The target is UPF0235 protein MmiHf6_16400, from Methanosarcinales.

Target sequence: MPFEDALREKDGAVFIDLEVTPGSKVIQVPSGYNEWRKRIEIKITQAAQKGKANEQIIDEMSALFGISSSRISIENGMTSSKKTVKIEGINVSEIQKILEAKL

Starting binder sequence: SLEVLREELRKRYEEVIKIAEEEGVDPSEVEEFKKELKKVGGLSLKVMIQAVKGLITDFSEQLQDLENESPVVEEIIQKNKNFLKLLERKQSQ

Predicted starting complex, target first:
């Protein structure tokens, strides 16, 4: 699966590389896979300012994977559209299965 | 032909790199554009579309940081949007 290149498993956590579109009219998580950048695309409605986009990303990841938001963090790209999220309590094969159904 | 479109994509990258350097864009982002330029050869239409979308996104973020008073950055964004439209039209044929 080409989107697997956006995923890494390390020390019991999964890291997902994202390309984020903030300020969209709709929430779409995931919205696609960017082969060129090897990032899973997502669309969110919150603006990029004051951490609002990051909060919505965490909430959307929590809902998508069924994992408590307390186990989800932004590891890189706090102020960039190119973000990496860390998710604990789920393995990469479970994440791949969920993403495969939606991509 | 795809090679004509790839050559146009190379031109888009070269122009983006030039303007990014002149406008004082973060050197690490300029270096990423240069790395991407080296990889244009052999790209499918689908991947070229993704590449142009990335250029538009990156420069739109830079425009917000530059207070929207850079007509040069706005022009580059528009040129890449026009190229994206061309590529998307080719994809739908």

All structures and binding effects described here are computed, not measured.

## Mutant 1

Problem: True or false: changing the starting binder's Q to G at position 50 and T to N at position 57, both in helix 3, affects binding very little.

Solution: False; predicted binding improves greatly. Binder Q50 gives up hydrogen bonds to the backbone of target Y33, E35 and W36, while G50 bonds through its own backbone to target N34. Binder N57 adds hydrogen bonds to target E19 and V20. Losing a side chain may let the helix settle closer, since binder K46 and K53 gain salt bridges to target E35 and E41, and binder G54 bonds to target R37. This mutant becomes the working design.

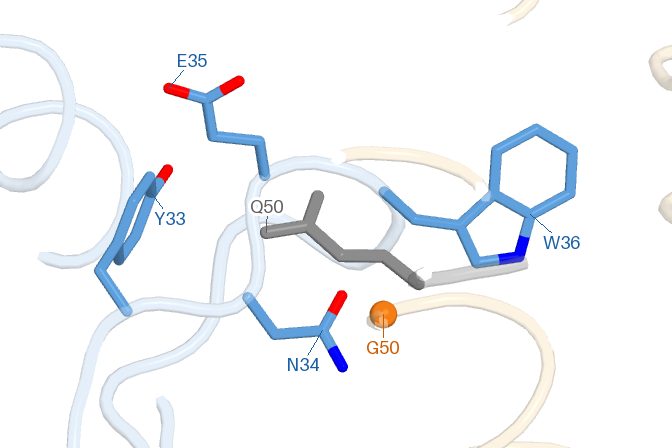
Q to G at position 50 near target Y33, N34, E35 and W36, with the old side chain gray, the new residue orange and target residues blue. Only one of the repeated predictions is pictured each time, with dashes for its possible hydrogen bonds; the description keeps to bonds found in a majority of the models.

## Mutant 2

Problem: Would a mutant with E to D at position 61 in helix 3 and L to P at loop position 66 outcompete the working design?

Solution: Plausibly not; they are predicted to be evenly matched. The shorter acid keeps hydrogen bonding to target S81 and adds a bond to target S80, while the proline only grazes target Q49. Neither substitution is kept.

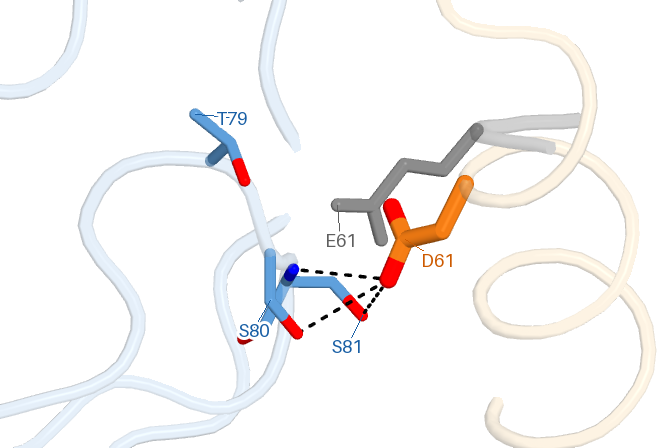
E to D at position 61, beside target T79, S80 and S81.

## Mutant 3

Problem: Could K to E at position 46, A to G at position 51 and N to E at position 57, all in helix 3, weaken the interaction?

Solution: Yes, a large loss is predicted. No reliable complex emerges, so only the old contacts offer clues. The new acids would face target E35 and E19, probably replacing attraction with repulsion, and glycine removes the methyl group resting against target W36. The working design stands.

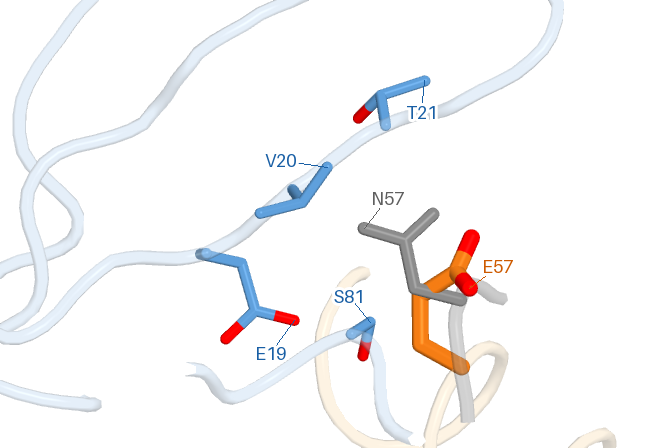
N to E at position 57, near target E19, V20, T21 and S81.

## Mutant 4

Problem: With E to K at position 36 in helix 2 and G to Q at position 50, would the binder lose grip?

Solution: Yes, its modelled grip loosens, and the mutant is dropped. The lysine forfeits a salt bridge to target R37. Glutamine recovers its original hydrogen bonds, but the links from binder K46, K53 and G54 disappear again, supporting the idea that they need a small residue at position 50.

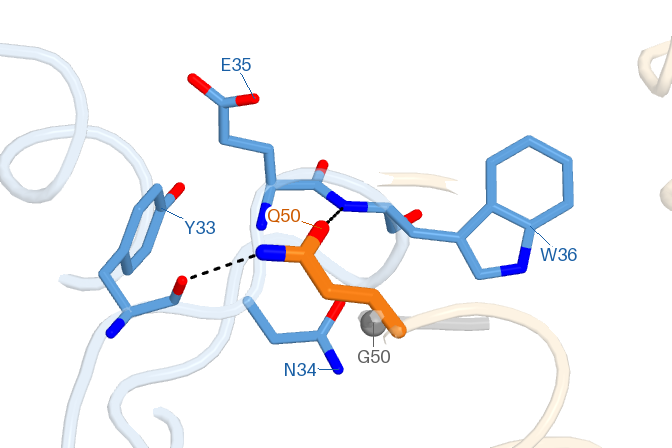
G to Q at position 50, beside target Y33, N34, E35 and W36.

## Mutant 5

Problem: Pick the word for binding after L to F at loop position 43 and G to T at position 50: stronger or weaker?

Solution: Much weaker, by prediction, with no dependable bound structure. Branched threonine may block the backbone's approach to target N34, and phenylalanine may not fit where leucine meets target W36. Both are discarded.

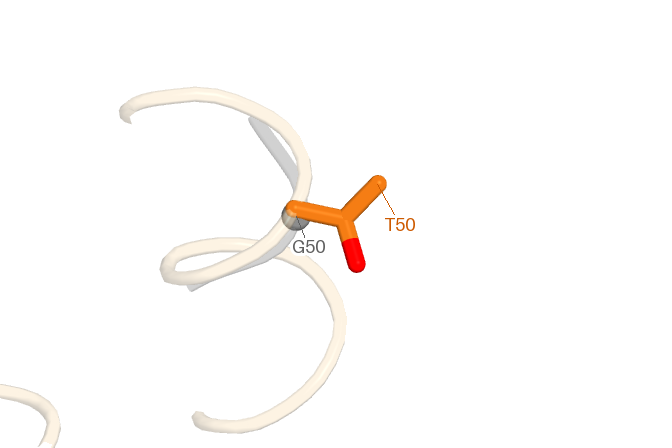
G to T at position 50, with the old binder overlaid on the new pose and no target residue near enough to draw.

## Mutant 6

Problem: True or false: G to I at position 54 and N to E at position 57, both in helix 3, change binding very little.

Solution: False; computed binding deteriorates sharply, and the binder's placement becomes uncertain. Isoleucine may crowd the spot where glycine's backbone bonds to target R37, while glutamate again puts an acid near target E19. Neither is retained.

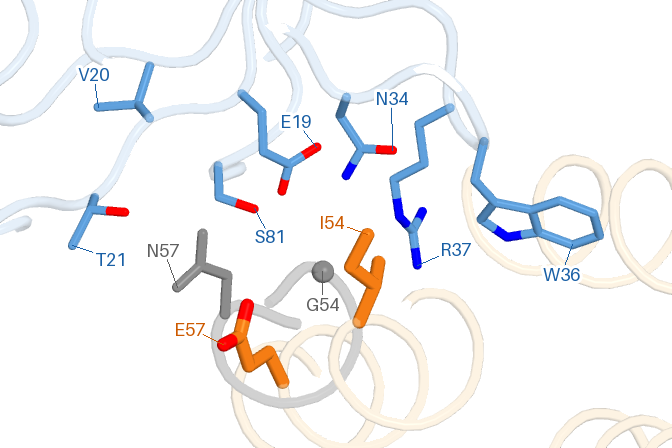
G to I at position 54 and N to E at position 57, with target residues including E19, V20 and R37.

## Mutant 7

Problem: Would a mutant with L to P at position 43 and A to L at position 51 outcompete the working design?

Solution: No, it is expected to lose badly and is set aside. Both original residues lie against target W36. With no trustworthy complex to inspect, one guess is that proline distorts the loop while leucine overfills alanine's space.

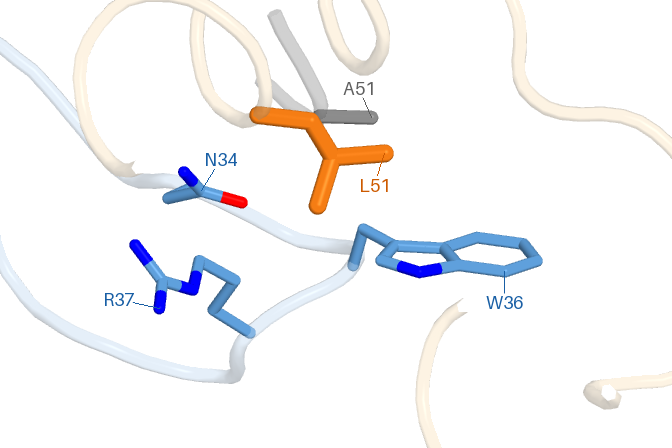
A to L at position 51, near target N34, W36 and R37.

## Mutant 8

Problem: Could A to F at position 51 and G to D at position 54 weaken the interaction?

Solution: Yes, the prediction is far weaker binding, without a settled arrangement. These small residues occupy neighboring turns of helix 3, facing target W36 and R37, so enlarging them plausibly pushes the helix away. The working design is unchanged.

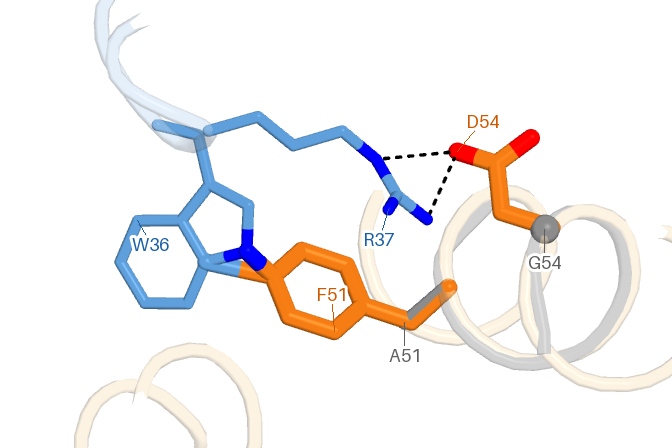
A to F at position 51 and G to D at position 54 near target W36 and R37, with the old binder overlaid on the new pose.

## Mutant 9

Problem: With L to I at position 43 and A to W at position 51, would the binder lose grip?

Solution: Yes, its predicted grip loosens greatly, and no convincing fit is found. Isoleucine only rearranges leucine's branching, whereas tryptophan adds a double ring beside target W36. The latter seems the likelier cause, though it is not tested alone. Neither goes forward.

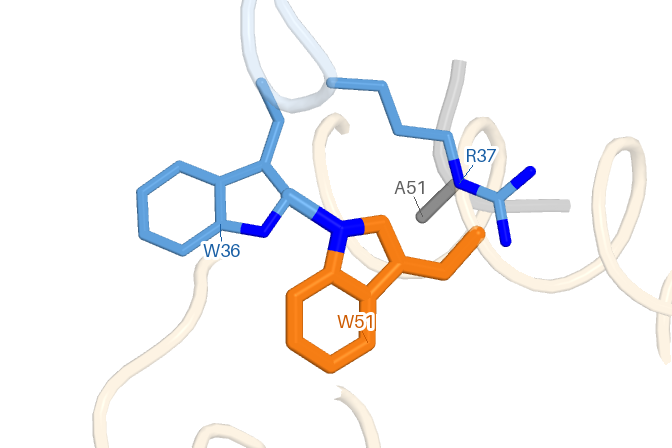
A to W at position 51, beside target W36 and R37.

## Mutant 10

Problem: Is binding stronger or weaker after K to I at position 46 and N to D at position 57?

Solution: Far weaker in the calculation, which leaves the complex unresolved. Isoleucine cannot reproduce lysine's salt bridge to target E35. Aspartate resembles asparagine in shape but lacks its hydrogen bond donor, and may repel target E19. The mutant is dropped.

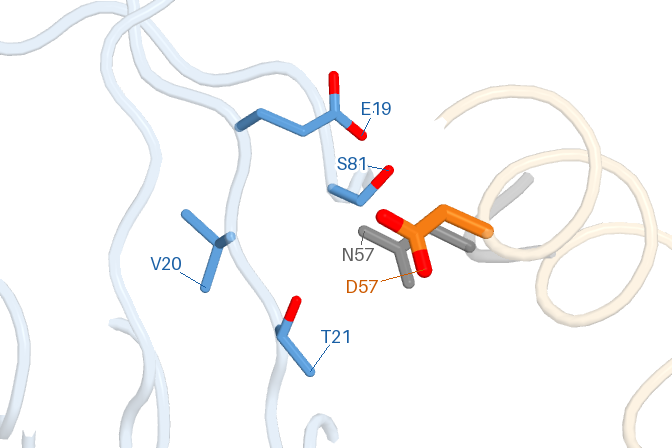
N to D at position 57, near target E19, V20, T21 and S81.

## Mutant 11

Problem: True or false: D to L at position 58 and Q to E at position 64, both in helix 3, change binding very little.

Solution: False; predicted binding falls steeply, so neither is kept. Target R37 loses its salt bridge to binder D58 and its hydrogen bond to binder G54. Binder E64 newly engages target A47, A48 and Q49, and binder E29, E32 and E36 gain polar contacts, but these apparently cannot compensate.

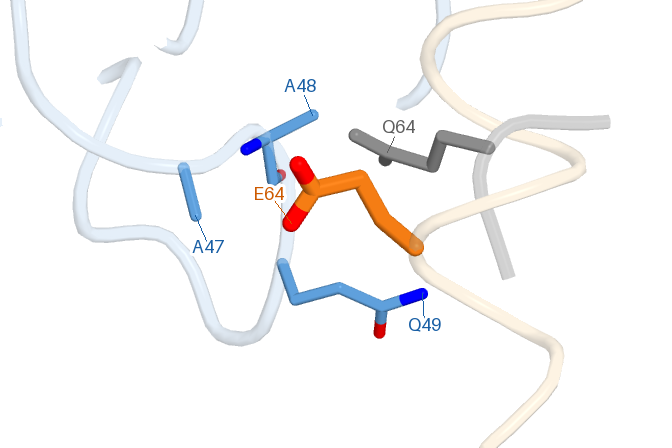
Q to E at position 64 near target A47, A48 and Q49, with the old binder overlaid on the new pose.

## Mutant 12

Problem: Would a mutant with L to F at positions 43 and 55 and Q to Y at position 64 outcompete the working design?

Solution: No, it is predicted to lose heavily, with no clear binding mode. Beforehand, binder L43 rests on target W36, binder L55 in helix 3 brushes target R37, and binder Q64 has no stable partner. The rings may be too bulky, and all are discarded.

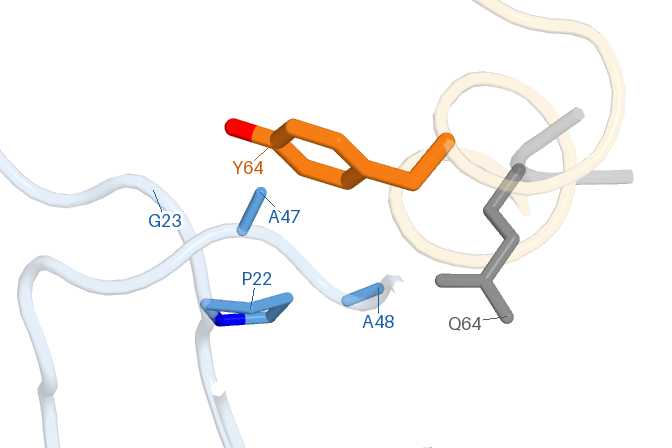
Q to Y at position 64 near target P22, G23, A47 and A48, with the old binder overlaid on the new pose.

## Mutant 13

Problem: Could E to R at position 36 and A to I at position 51 weaken the interaction?

Solution: Yes, severe weakening is expected, and the binder cannot be placed reliably. Arginine would bring a like charge toward target R37 in place of a salt bridge, and isoleucine may crowd target W36. The working design stands.

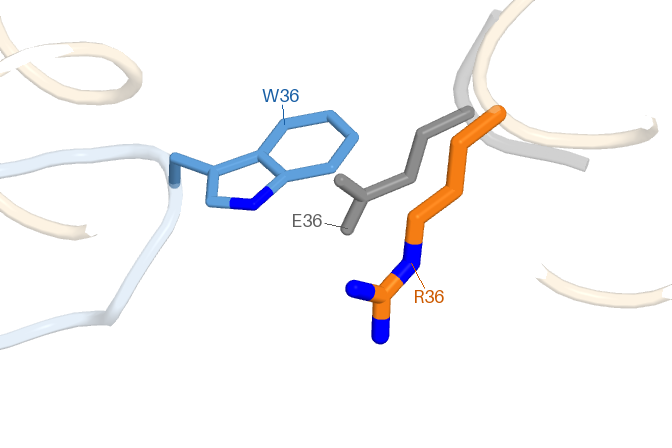
E to R at position 36 near target W36, with the old binder overlaid on the new pose.

## Mutant 14

Problem: With E to Y at position 36, A to Y at position 51 and E to V at position 61, would the binder lose grip?

Solution: Yes, its computed grip loosens drastically, leaving no credible complex. The substitutions remove the acids that engage target R37 and S81 and add bulk beside target W36. Their effects cannot be separated, and none is retained.

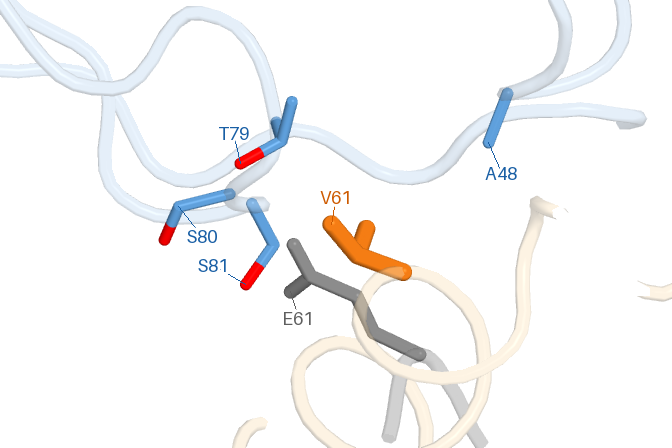
E to V at position 61, near target A48, T79, S80 and S81.

## Mutant 15

Problem: Pick the word for binding after K to H at position 39 in helix 2 and E to H at position 61: stronger or weaker?

Solution: Weaker, as modelled, so both are dropped. Binder H39 touches target W36 as lysine does. Binder H61 trades hydrogen bonds to target S81 for wider packing that reaches target P22 and A48, and binder Q64 gains a bond to target A48. These mixed changes do not clearly explain the decline.

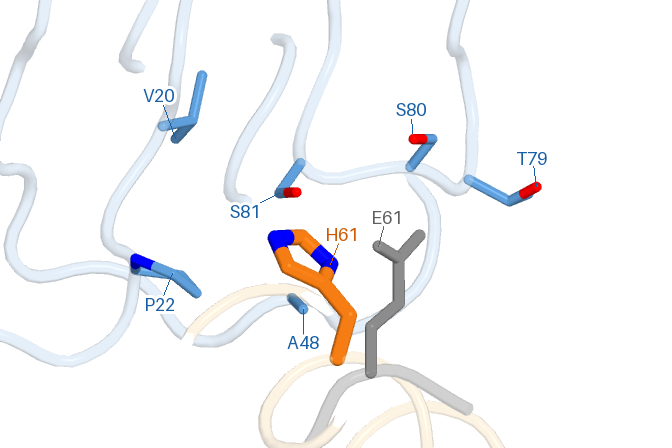
E to H at position 61, with target residues including P22, A48, S80 and S81.

## Mutant 16

Problem: True or false: E to R at position 36 and N to Y at position 57 change binding very little.

Solution: False; predicted binding deteriorates greatly. Arginine still lies against target W36 but has no salt bridge to target R37. Tyrosine hydrogen bonds to target T21 instead of E19 and V20, and binder K46 loses its bridge to target E35. The missing charge pairs may account for the loss. Neither substitution is kept.

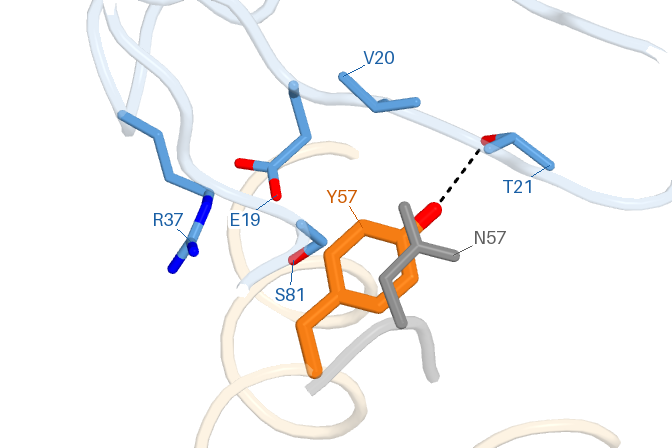
N to Y at position 57, with target residues including E19, V20 and T21.

## Mutant 17

Problem: Would a mutant with V to I at loop position 40, N to T at position 57 and E to I at position 61 outcompete the working design?

Solution: Yes, it is predicted to, and it becomes the working design. Binder I40 just reaches target W36, and the restored T57 gives up asparagine's hydrogen bonds, so those appear dispensable. Binder I61 exchanges hydrogen bonding for packing against target P22 and S81. A nonpolar side chain plausibly suits the proline ring, though no substitution can be credited alone.

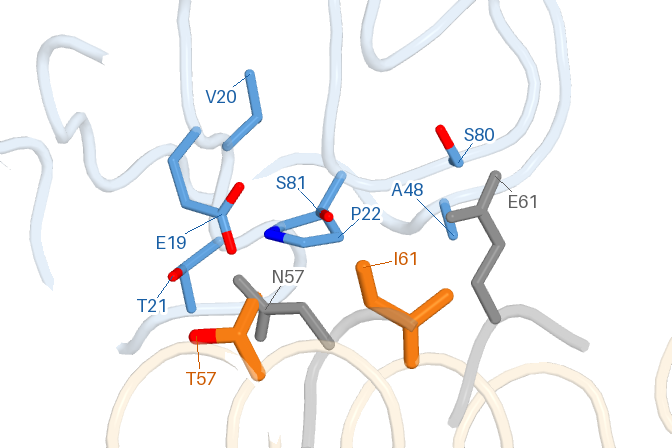
E to I at position 61 and N to T at position 57, with target residues including E19, T21, P22 and S81.

## Mutant 18

Problem: Could F to W at position 33 in helix 2 and D to N at position 65 in helix 3 weaken the interaction?

Solution: Unlikely; they are predicted to strengthen it, and both join the working design. Either ring at binder position 33 only skims target R37. Binder N65, however, hydrogen bonds to target Q49, where aspartate has no lasting contact. An amide can both donate and accept such bonds, which may explain the gain, although tryptophan could contribute.

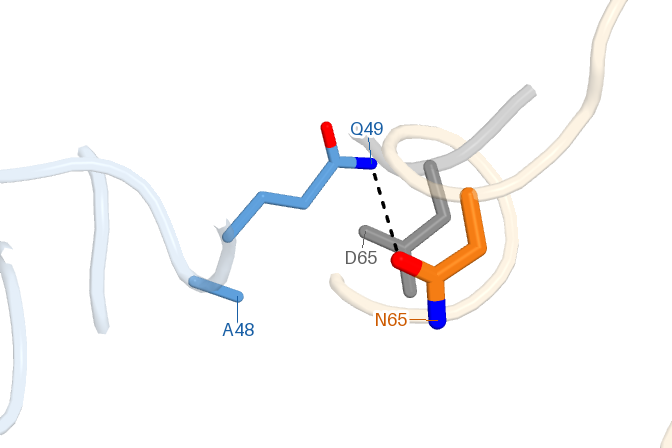
D to N at position 65, beside target A48 and Q49.

## Mutant 19

Problem: With E to S at position 32 in helix 2, E to Q at position 36 and I to N at position 61, would the binder lose grip?

Solution: Yes, its predicted grip loosens greatly, and the mutant is discarded. Position 32 has no stable partner either way. Neutral glutamine stays against target W36 but loses the salt bridge to target R37, and asparagine abandons target P22 and S81. The binder also shifts, separating its K46 from target E35 and its T57 from target T21.

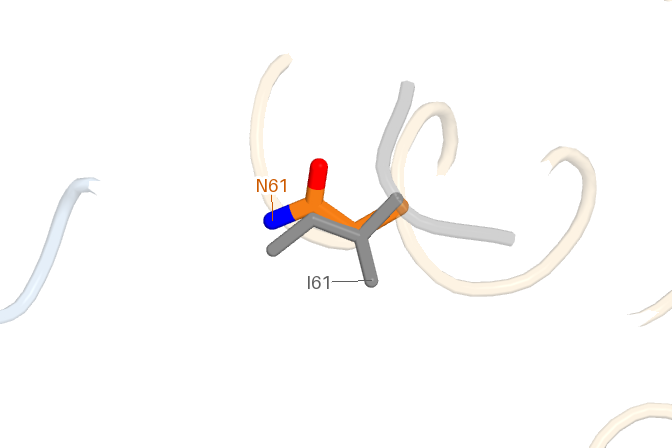
I to N at position 61, with the old binder overlaid on the new pose and no target residue near enough to draw.

## What the target wants

The best design is mutant 18, predicted to bind far better than the start, with a confidently modelled interface. It differs from the starting binder by carrying W33, I40, G50, I61 and N65.

Final binder sequence: SLEVLREELRKRYEEVIKIAEEEGVDPSEVEEWKKELKKIGGLSLKVMIGAVKGLITDFSIQLQNLENESPVVEEIIQKNKNFLKLLERKQSQ

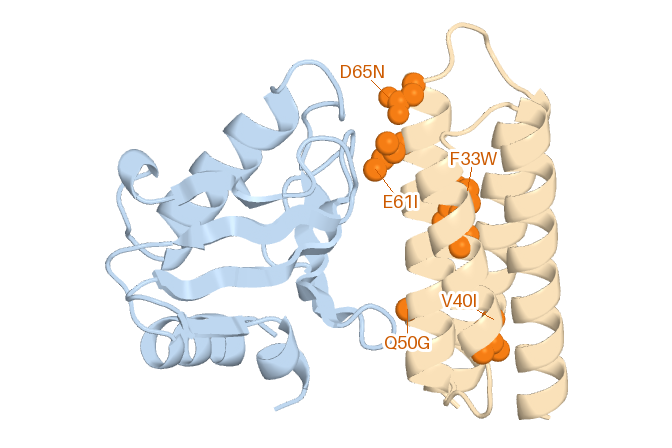
The final complex, with the target pale blue, the binder pale orange and side chains that differ from the start as orange spheres.

The predictions favor a snug seat for target W36, built from binder E36, L43, V47 and A51, with a hydrogen bond from binder Y13. They also favor a flat face on helix 3, with glycine at positions 50 and 54 and alanine at 51. Around this, charges should be complementary: binder E36 and D58 pair with target R37, and binder K46 and K53 with target E35 and E41.

Farther along helix 3, the favored design has a small neutral polar residue at position 57 for target T21, isoleucine at 61 for target P22 and S81, and amides at 64 and 65 for target A48 and Q49.

The predictions disfavor added bulk at positions 50, 51 and 54, replacing binder L43, an acid at 57 beside target E19, and giving up the salt bridges, even for new contacts elsewhere. Since every mutant combines substitutions, each preference is an inference from the overall pattern.